Questions about a nanobody and the TnpV protein

What is the target? It is the TnpV protein from Bacillota, and the stretch used here may be only one domain of it.

Target sequence: MRLNRYGKLAKRYLEEYKPFKFSRLVMDGSIMDYLLDFENHLKGYANLVEIELKEKYPAPADKDSFIEQVRYLNMIQEMVDEFVMEEVKLV

What does its binding site look like? It is mostly helical. Target residues Leu48, Val49, Ile51, Leu53 and Phe83 offer greasy surface, while Glu52, Glu55, Glu86 and Glu87 bring negative charge and Lys18 and Lys56 positive charge. Tyr45, Asn40 and Asn47 add polar groups.

What is the binder? It is a nanobody, a single antibody domain of 114 residues, numbered here straight along its chain rather than by an antibody scheme.

Starting binder sequence: QVQLQESGGGLVQAGGSLRLSCAASGSSISNAIAGWYRQAPGKQREFVAISRGDNTYYAGSVKGRFTISRDNAKNTVYLQMNSLEPEDTAVYYCNVVRDAVKYWGQGTQVTVSA

This is the structural model for those sequences.
Amino acid sequence: MRLNRYGKLAKRYLEEYKPFKFSRLVMDGSIMDYLLDFENHLKGYANLVEIELKEKYPAPADKDSFIEQVRYLNMIQEMVDEFVMEEVKLV
Amino acid sequence: QVQLQESGGGLVQAGGSLRLSCAASGSSISNAIAGWYRQAPGKQREFVAISRGDNTYYAGSVKGRFTISRDNAKNTVYLQMNSLEPEDTAVYYCNVVRDAVKYWGQGTQVTVSA
């Protein structure tokens, strides 16, 4: 499968919530090109959102604390995922 | 808090060009994510372009024809639209993400006639 995780997320959302659009794209033979294009949008969007969030919420000062650094990165990823989940609705 | 006002829309013949502007007020958007989305009648809103700094992403349907840019001194984002097609007809919305908050403009109509 050529889709990354953003493309798979978009495919699942399209199948679940927009089954007629999904069916038309499959019948037209354009479903993969459509999903790859939307995947690129989500990847770019997630990347830019992550940068914005890291500027708003700087990393912990203790660079030697593995636990604090991992907790921070998980928090950032969770916030990015919230933005991505809203954006995926445009598929 | 950021307020956004789009302008520059209008009626243009196929093959023509328009430049949309999105003037921001309230706060600087120089380090923000800025983008353009559009909604044609009877369709859902779709992504057109986004940028932050030198990073830019375009929808496949507009790549090579549209260019997003900004002028930080004027706190303004632009969308240069070339080689317009009737399928580009829509209300175009400016979007900014700053400090983890999304802001939207009111939209500007672009109509491309055959």

How far can the answers below be trusted? The structures and the binding effects are all computed estimates, not measurements, and only experiments could confirm them. Whether any of these designs really binds is unknown. Each mutant is compared with the incumbent, the best design so far.

I would like to ask, if you don't mind, whether Ile50Met, Tyr57Asn and Asp99Gln together are bad news for the binding of the starting design. No, the prediction is good news, and all three are carried forward. In CDR2, Ile50 rests on the target's Tyr45 and Leu48; Met50 also reaches His41 and Gly44. Tyr57 gives up its hydrogen bond to target Asn47, while Asn57 forms new ones to Asn40. In CDR3, Gln99 keeps the backbone hydrogen bonds to target Glu52 and Lys56. Losing a negative charge beside Glu52 probably helps, though the three substitutions were never separated.

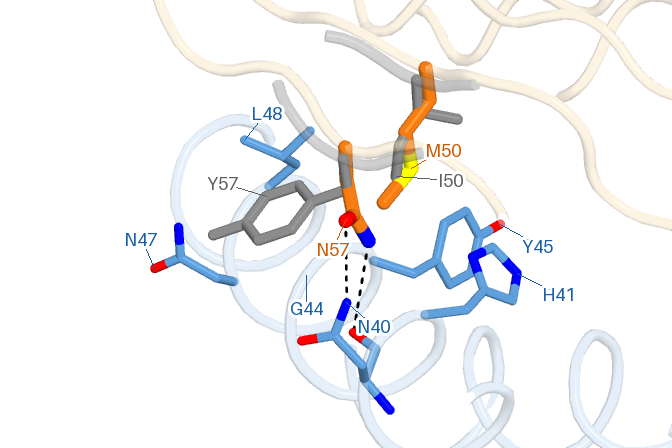
Close-up of Ile50Met and Tyr57Asn, with the old side chains in gray, the new ones in orange and the target's Asn40, His41, Gly44, Tyr45, Asn47 and Leu48 in blue. Only one of the repeated predictions is pictured each time, with dashes for its possible hydrogen bonds; the text goes by what most predictions agree on, which may be fewer bonds.

Claim: the mutant with Arg52Pro in CDR2 and Ala100Ser in CDR3 binds the target about as well as the incumbent. True or false? False; it is predicted to bind far worse, and the incumbent stays. Arg52 forms salt bridges with target Glu52 and Glu55, and the uncharged Pro52 cannot. Asn57 also loses its hydrogen bonds to Asn40, and Ser100 has only light contact where Ala100 sat against Phe83. The lost charge pairing may contribute, but the shares are unknown.

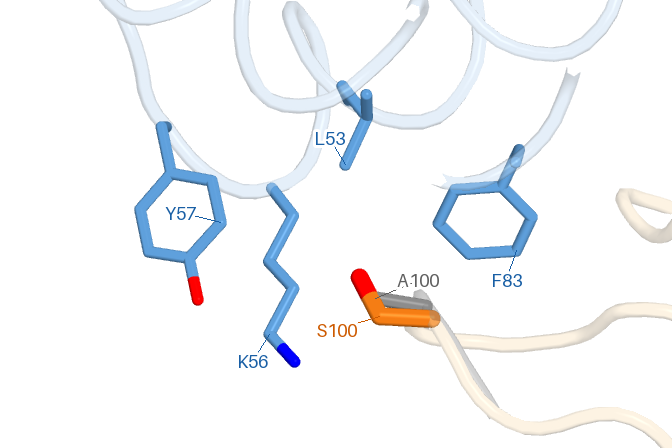
Close-up of Ala100Ser, with the target's Leu53, Lys56, Tyr57 and Phe83.

How do Met50Ile, Val97Leu and Gln99Asp, made together, change affinity for the target? They probably lower it by a large margin, so none is kept. Ile50 no longer reaches target His41 and Gly44. Leu97 still sits against Phe83, as Val97 does. Asp99 keeps its backbone hydrogen bonds but puts a negative charge back near Glu52, and that repulsion is a plausible part of the loss.

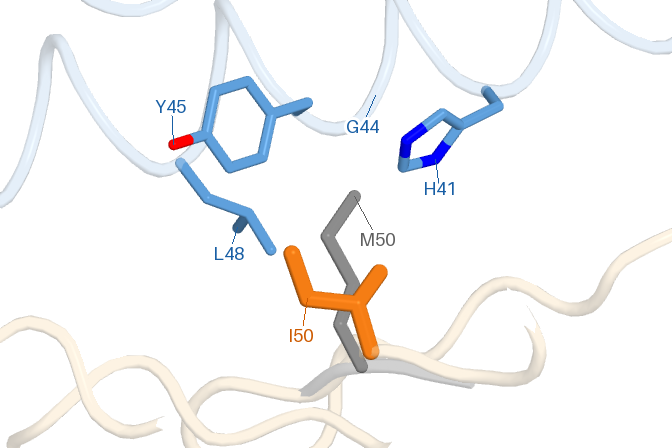
Close-up of Met50Ile, with the target's His41, Gly44, Tyr45 and Leu48.

If Gln99Asp and Ala100Leu were made, would binding to the target suffer? Yes, the model expects it to suffer, though less drastically than in the previous mutant, and the incumbent stands. Leu100 gains contact with target Leu53, Lys56 and Tyr57 besides Phe83. Asp99, however, loses its backbone hydrogen bond to Lys56, and Arg52 loses its salt bridge with Glu52. The extra greasy contact apparently does not make up for these changes.

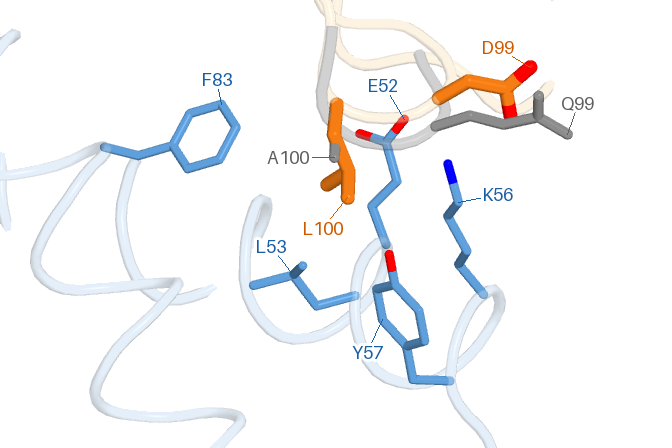
Close-up of Gln99Asp and Ala100Leu, with the target's Glu52, Leu53, Lys56, Tyr57 and Phe83.

Is binding gained or reduced with Met50Ile plus Gln99Arg? Reduced, according to the prediction, and neither is adopted. Ile50 again lacks the contacts with target His41 and Gly44. Arg99 keeps everything Gln99 had, namely the backbone hydrogen bonds to Glu52 and Lys56 and the contact with Lys56. Its positive charge beside that lysine may be unwelcome, but the smaller reach at position 50 could matter as much.

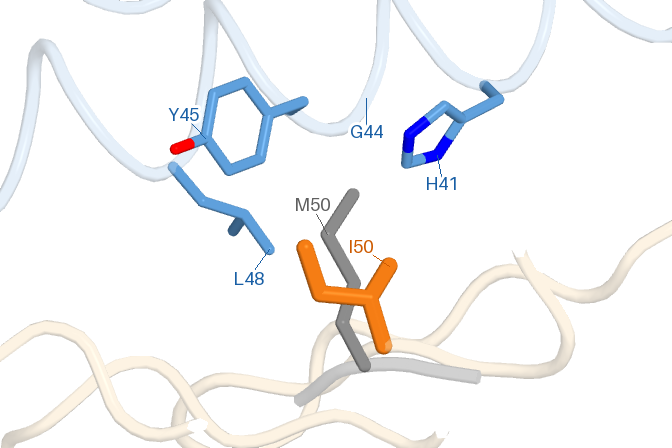
Close-up of Met50Ile, with the target's His41, Gly44, Tyr45 and Leu48.

Assuming the mutant with Ser51Asp and Gln99Glu were built, would it beat the incumbent at binding the target? Probably not; it is predicted to fall far short, and both substitutions are dropped. Residue 51 only grazes target Leu48 either way, and Glu99 keeps the contacts of Gln99. What disappears is the salt bridge between Arg52 and target Glu52. Two added negative charges near an acidic patch are a likely cause.

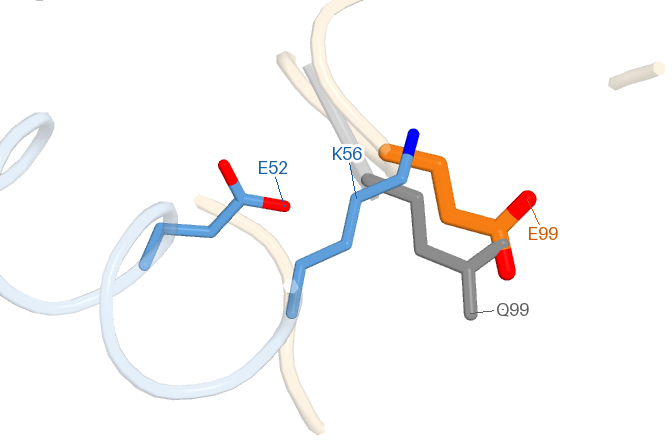
Close-up of Gln99Glu, with the target's Glu52 and Lys56.

I would like to ask whether Ser51Asp with Arg52Tyr is bad news for the binding of the binder. Yes, very bad news by the model's estimate, and the incumbent is unchanged. The mutant has no reliable predicted placement on the target, so its new contacts cannot be read. Arg52 had touched target Leu48 and Ile51 and paired with Glu52 and Glu55. Swapping a positive charge for a neutral ring, next to a new negative one, plausibly weakens that attraction.

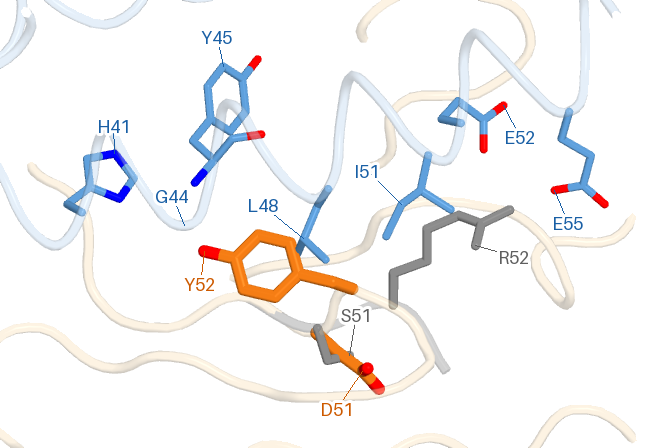
Close-up of Ser51Asp and Arg52Tyr, the mutant laid onto the earlier design's pose, with the target's His41, Gly44, Tyr45, Leu48, Ile51, Glu52 and Glu55.

Claim: the mutant with Asn55Tyr, Ala100Met and Lys102Pro matches the incumbent in binding. True or false? False; it is predicted to bind far worse, and nothing is carried forward. Before the change, Asn55 lies on target Leu48, while Ala100 and Lys102 both lie on Phe83. Afterward the model settles on no dependable pose. Two much larger side chains may simply not fit, though the loss cannot be assigned to any one substitution.

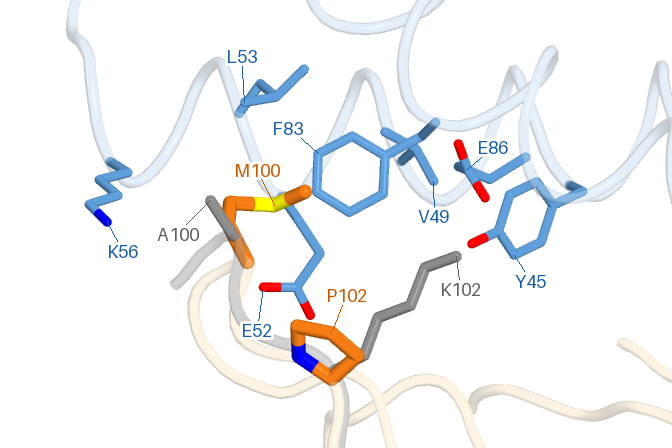
Close-up of Ala100Met and Lys102Pro, with the target's Tyr45, Val49, Glu52, Leu53, Lys56, Phe83 and Glu86.

How does pairing Met50Val with Gln99Trp change affinity for the target? It probably lowers it greatly, and the incumbent remains. Val50 keeps only a light touch on target Leu48, losing Met50's contacts with His41, Gly44 and Tyr45. Trp99 retains the contacts of Gln99, and new salt bridges even appear from Arg98 to Glu52 and from Lys102 to Glu87. The short Val50 side chain is the likelier weakness, but this is not isolated.

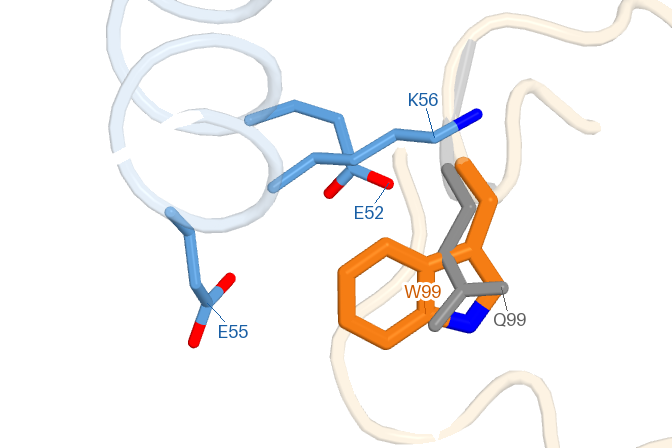
Close-up of Gln99Trp, with the target's Glu52, Glu55 and Lys56.

If Arg52Asn and Ala59Ser were made, would binding to the target suffer? No, binding is predicted to improve, and both substitutions join the incumbent. This is surprising, because Asn52 keeps contact with target Leu48 but loses Ile51 and both salt bridges, to Glu52 and Glu55. Ser59 brushes Asp37 just as Ala59 did. The contacts do not explain the gain.

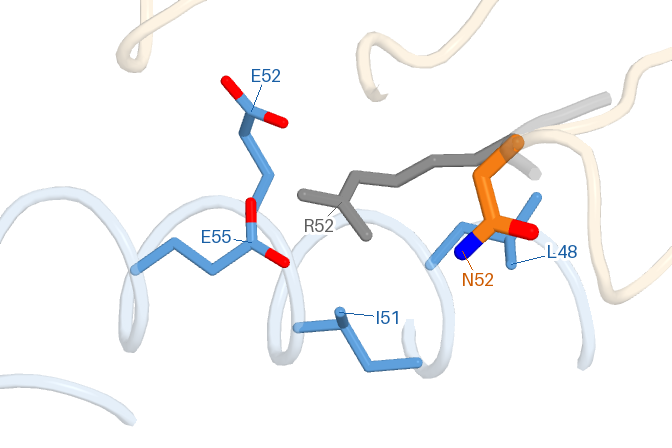
Close-up of Arg52Asn, with the target's Leu48, Ile51, Glu52 and Glu55.

Is binding gained or reduced with Asn31Ile, Ile33Asp and Lys102Tyr? Reduced, and by a lot, the model suggests, so all three are discarded. In CDR1, Asn31 is only near target Glu52 and Glu55, but Ile33 lies against Leu48 and Val49. A charged Asp33 is poorly suited to that greasy spot, which may explain part of the loss. No trustworthy pose shows the new contacts.

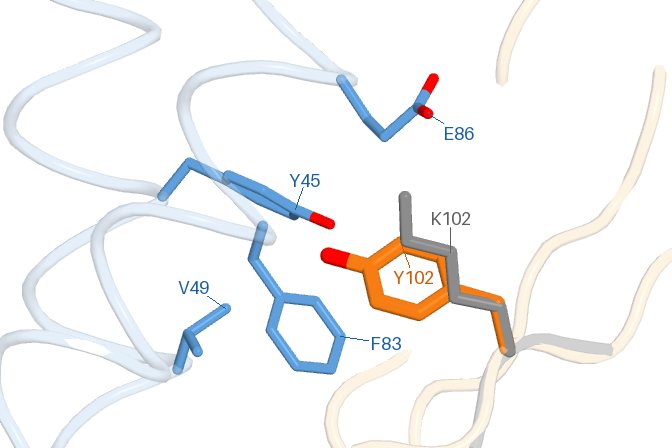
Close-up of Lys102Tyr, the mutant laid onto the earlier design's pose, with the target's Tyr45, Val49, Phe83 and Glu86.

Would a mutant carrying Asn31Gln, Ile33Leu and Ser59His beat the incumbent at binding the target? Most likely not; it is expected to fall far short, and the incumbent stays. Gln31 and Leu33 keep the contacts of the residues they replace, and His59 still only brushes target Asp37. The one visible loss is next door, where Gly60 no longer makes its backbone hydrogen bond to Asp37. The bulkier His59 may disturb it.

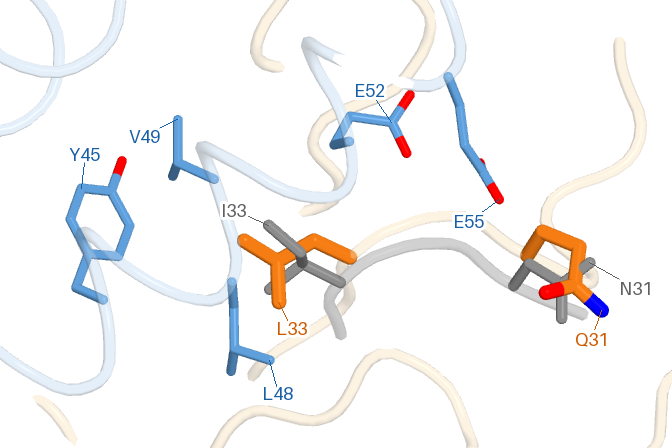
Close-up of Asn31Gln and Ile33Leu, with the target's Tyr45, Leu48, Val49, Glu52 and Glu55.

Might Asn31Lys together with Lys102Phe be bad news for binding? Yes, the prediction is strongly unfavorable, and neither is kept. Lys102 rests on target Phe83, in a helix that also carries Glu86 and Glu87. Phe102 could suit the ring but gives up the positive charge near those acids, a possible cause. The model offers no firm pose to check this.

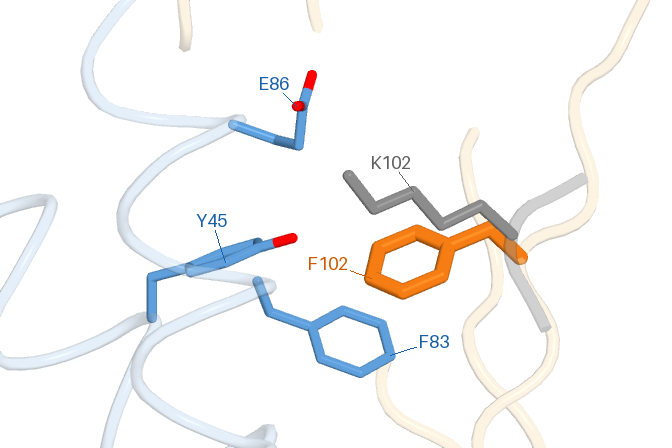
Close-up of Lys102Phe, with the target's Tyr45, Phe83 and Glu86.

Claim: the mutant with Ile33Trp and Ala100Asn and the incumbent bind about equally. True or false? False; the mutant is predicted to bind far worse, and the incumbent holds. Ile33 sits on target Leu48 and Val49, and Ala100 lies lightly near Glu52, Leu53, Lys56 and Phe83. Both replacements are larger, so crowding is a reasonable guess, but the new pose is too uncertain to confirm it.

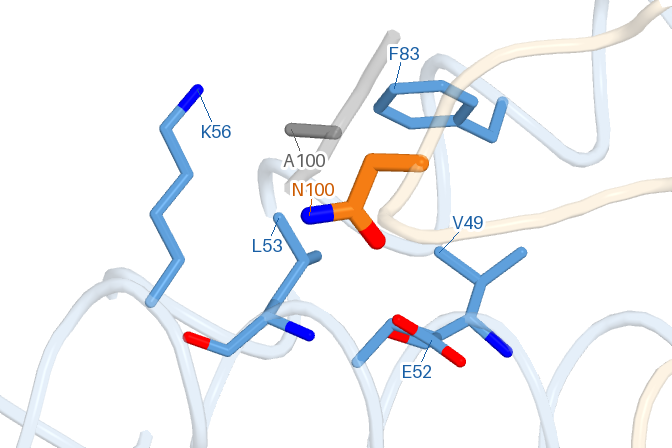
Close-up of Ala100Asn, with the target's Val49, Glu52, Leu53, Lys56 and Phe83.

How do Asn31Thr, Asn55Ile and Val97Ile, made together, change affinity for the target? They probably raise it, and all three are carried forward. Ile55 keeps Asn55's place on target Leu48, and Ile97 adds Tyr45 to Val97's contact with Phe83. Ile33 also gains contact with Glu52, while Thr31 changes little. More greasy surface against greasy residues is a sensible reason, shared among substitutions that were not tested singly.

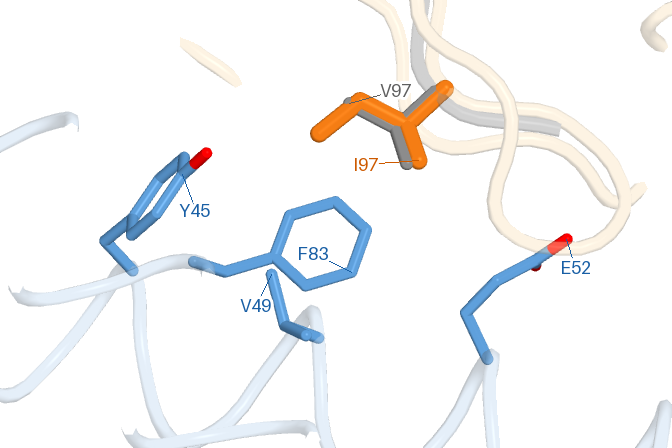
Close-up of Val97Ile, with the target's Tyr45, Val49, Glu52 and Phe83.

If Ser51Asp, Arg98His and Ala100Tyr were made, would binding suffer? Yes, severely, by the model's reckoning, and none is adopted. Tyr100 gains contact with target Leu53, Met79 and Phe83 and a hydrogen bond to Glu82, while Asp51 and His98 make the same slight contacts as before. The added contacts do not explain the loss; the negative charge of Asp51 near the acidic patch may.

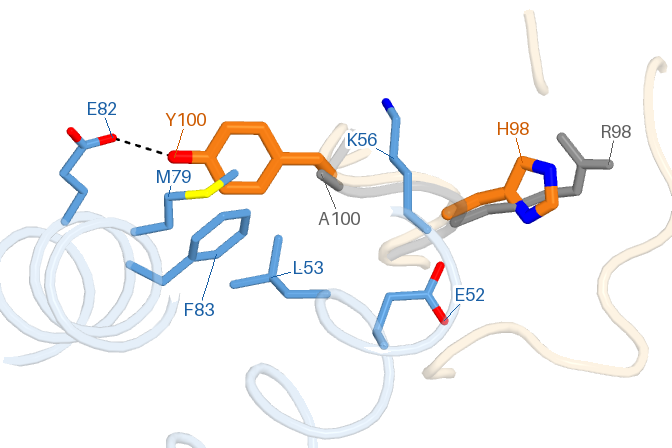
Close-up of Arg98His and Ala100Tyr, with the target's Glu52, Leu53, Lys56, Met79, Glu82 and Phe83.

Is binding gained or reduced with Asn52Leu, Tyr58Lys and Ser59Asp? Reduced, and greatly, in the prediction, so the incumbent stands. Leu52 adds target Ile51 to Leu48, and Asp59 now meets Asn40. But Lys58 loses Tyr58's light touch on Asn40, Gly60 loses its backbone hydrogen bond to Asp37, and Gln44 loses its hydrogen bond to the backbone of Lys89. A negative Asp59 near Asp37 is one likely problem.

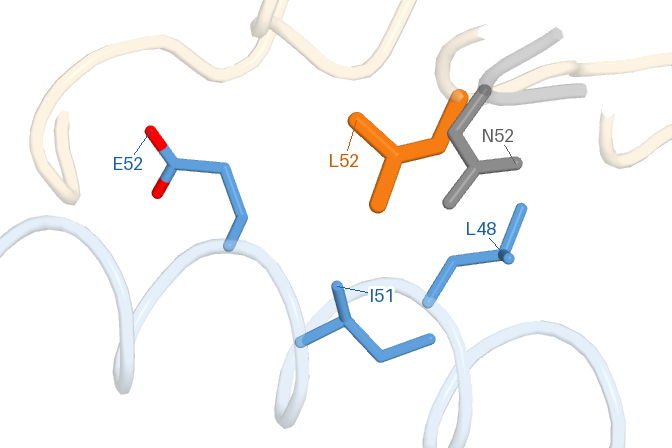
Close-up of Asn52Leu, with the target's Leu48, Ile51 and Glu52.

Which design is best overall? It is the one carrying Asn31Thr, Ile50Met, Arg52Asn, Asn55Ile, Tyr57Asn, Ala59Ser, Val97Ile and Asp99Gln, predicted to bind far better than the start.

Final binder sequence: QVQLQESGGGLVQAGGSLRLSCAASGSSISTAIAGWYRQAPGKQREFVAMSNGDITNYSGSVKGRFTISRDNAKNTVYLQMNSLEPEDTAVYYCNVIRQAVKYWGQGTQVTVSA

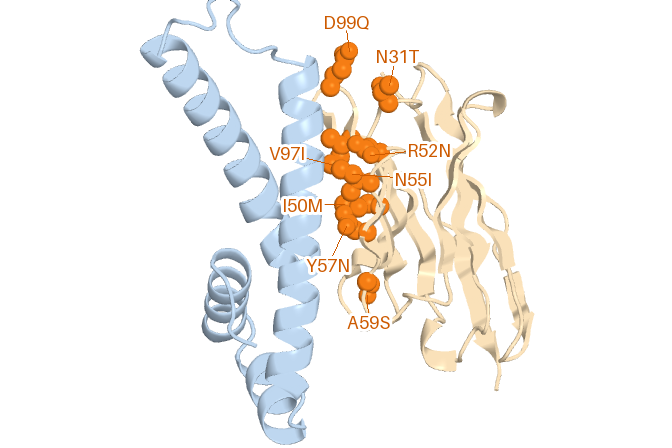
The whole final complex, with the target in pale blue, the binder in pale orange and the side chains that differ from the start as orange spheres.

What does this target want from a binder? The predictions favor greasy side chains over Leu48, Val49, Tyr45 and Phe83: Ile33, Met50, Ile55 and Ile97. Shape seems to matter too, since Leu33, Leu97, and Ile or Val at position 50 appear only in losing mutants. Position 99 favors neutral Gln, with its backbone bonded to Glu52 and Lys56; Asp, Glu, Arg and Trp all fall short in combination. Position 100 favors small Ala over everything tried, and position 102 favors Lys.

What should be avoided? Above all, added negative charge near Glu52 and Glu55: Ser51Asp loses in all three of its mutants, always with company. Position 52 favors Asn over Arg, Pro, Tyr or Leu, for reasons the contacts leave open, and position 59 favors small Ser over His or Asp. The framework contacts of Tyr37, Gln44, Phe47 and Gly60 were never altered directly, so keeping them is the cautious choice. Most substitutions were tested in groups, so these are leanings, not rules.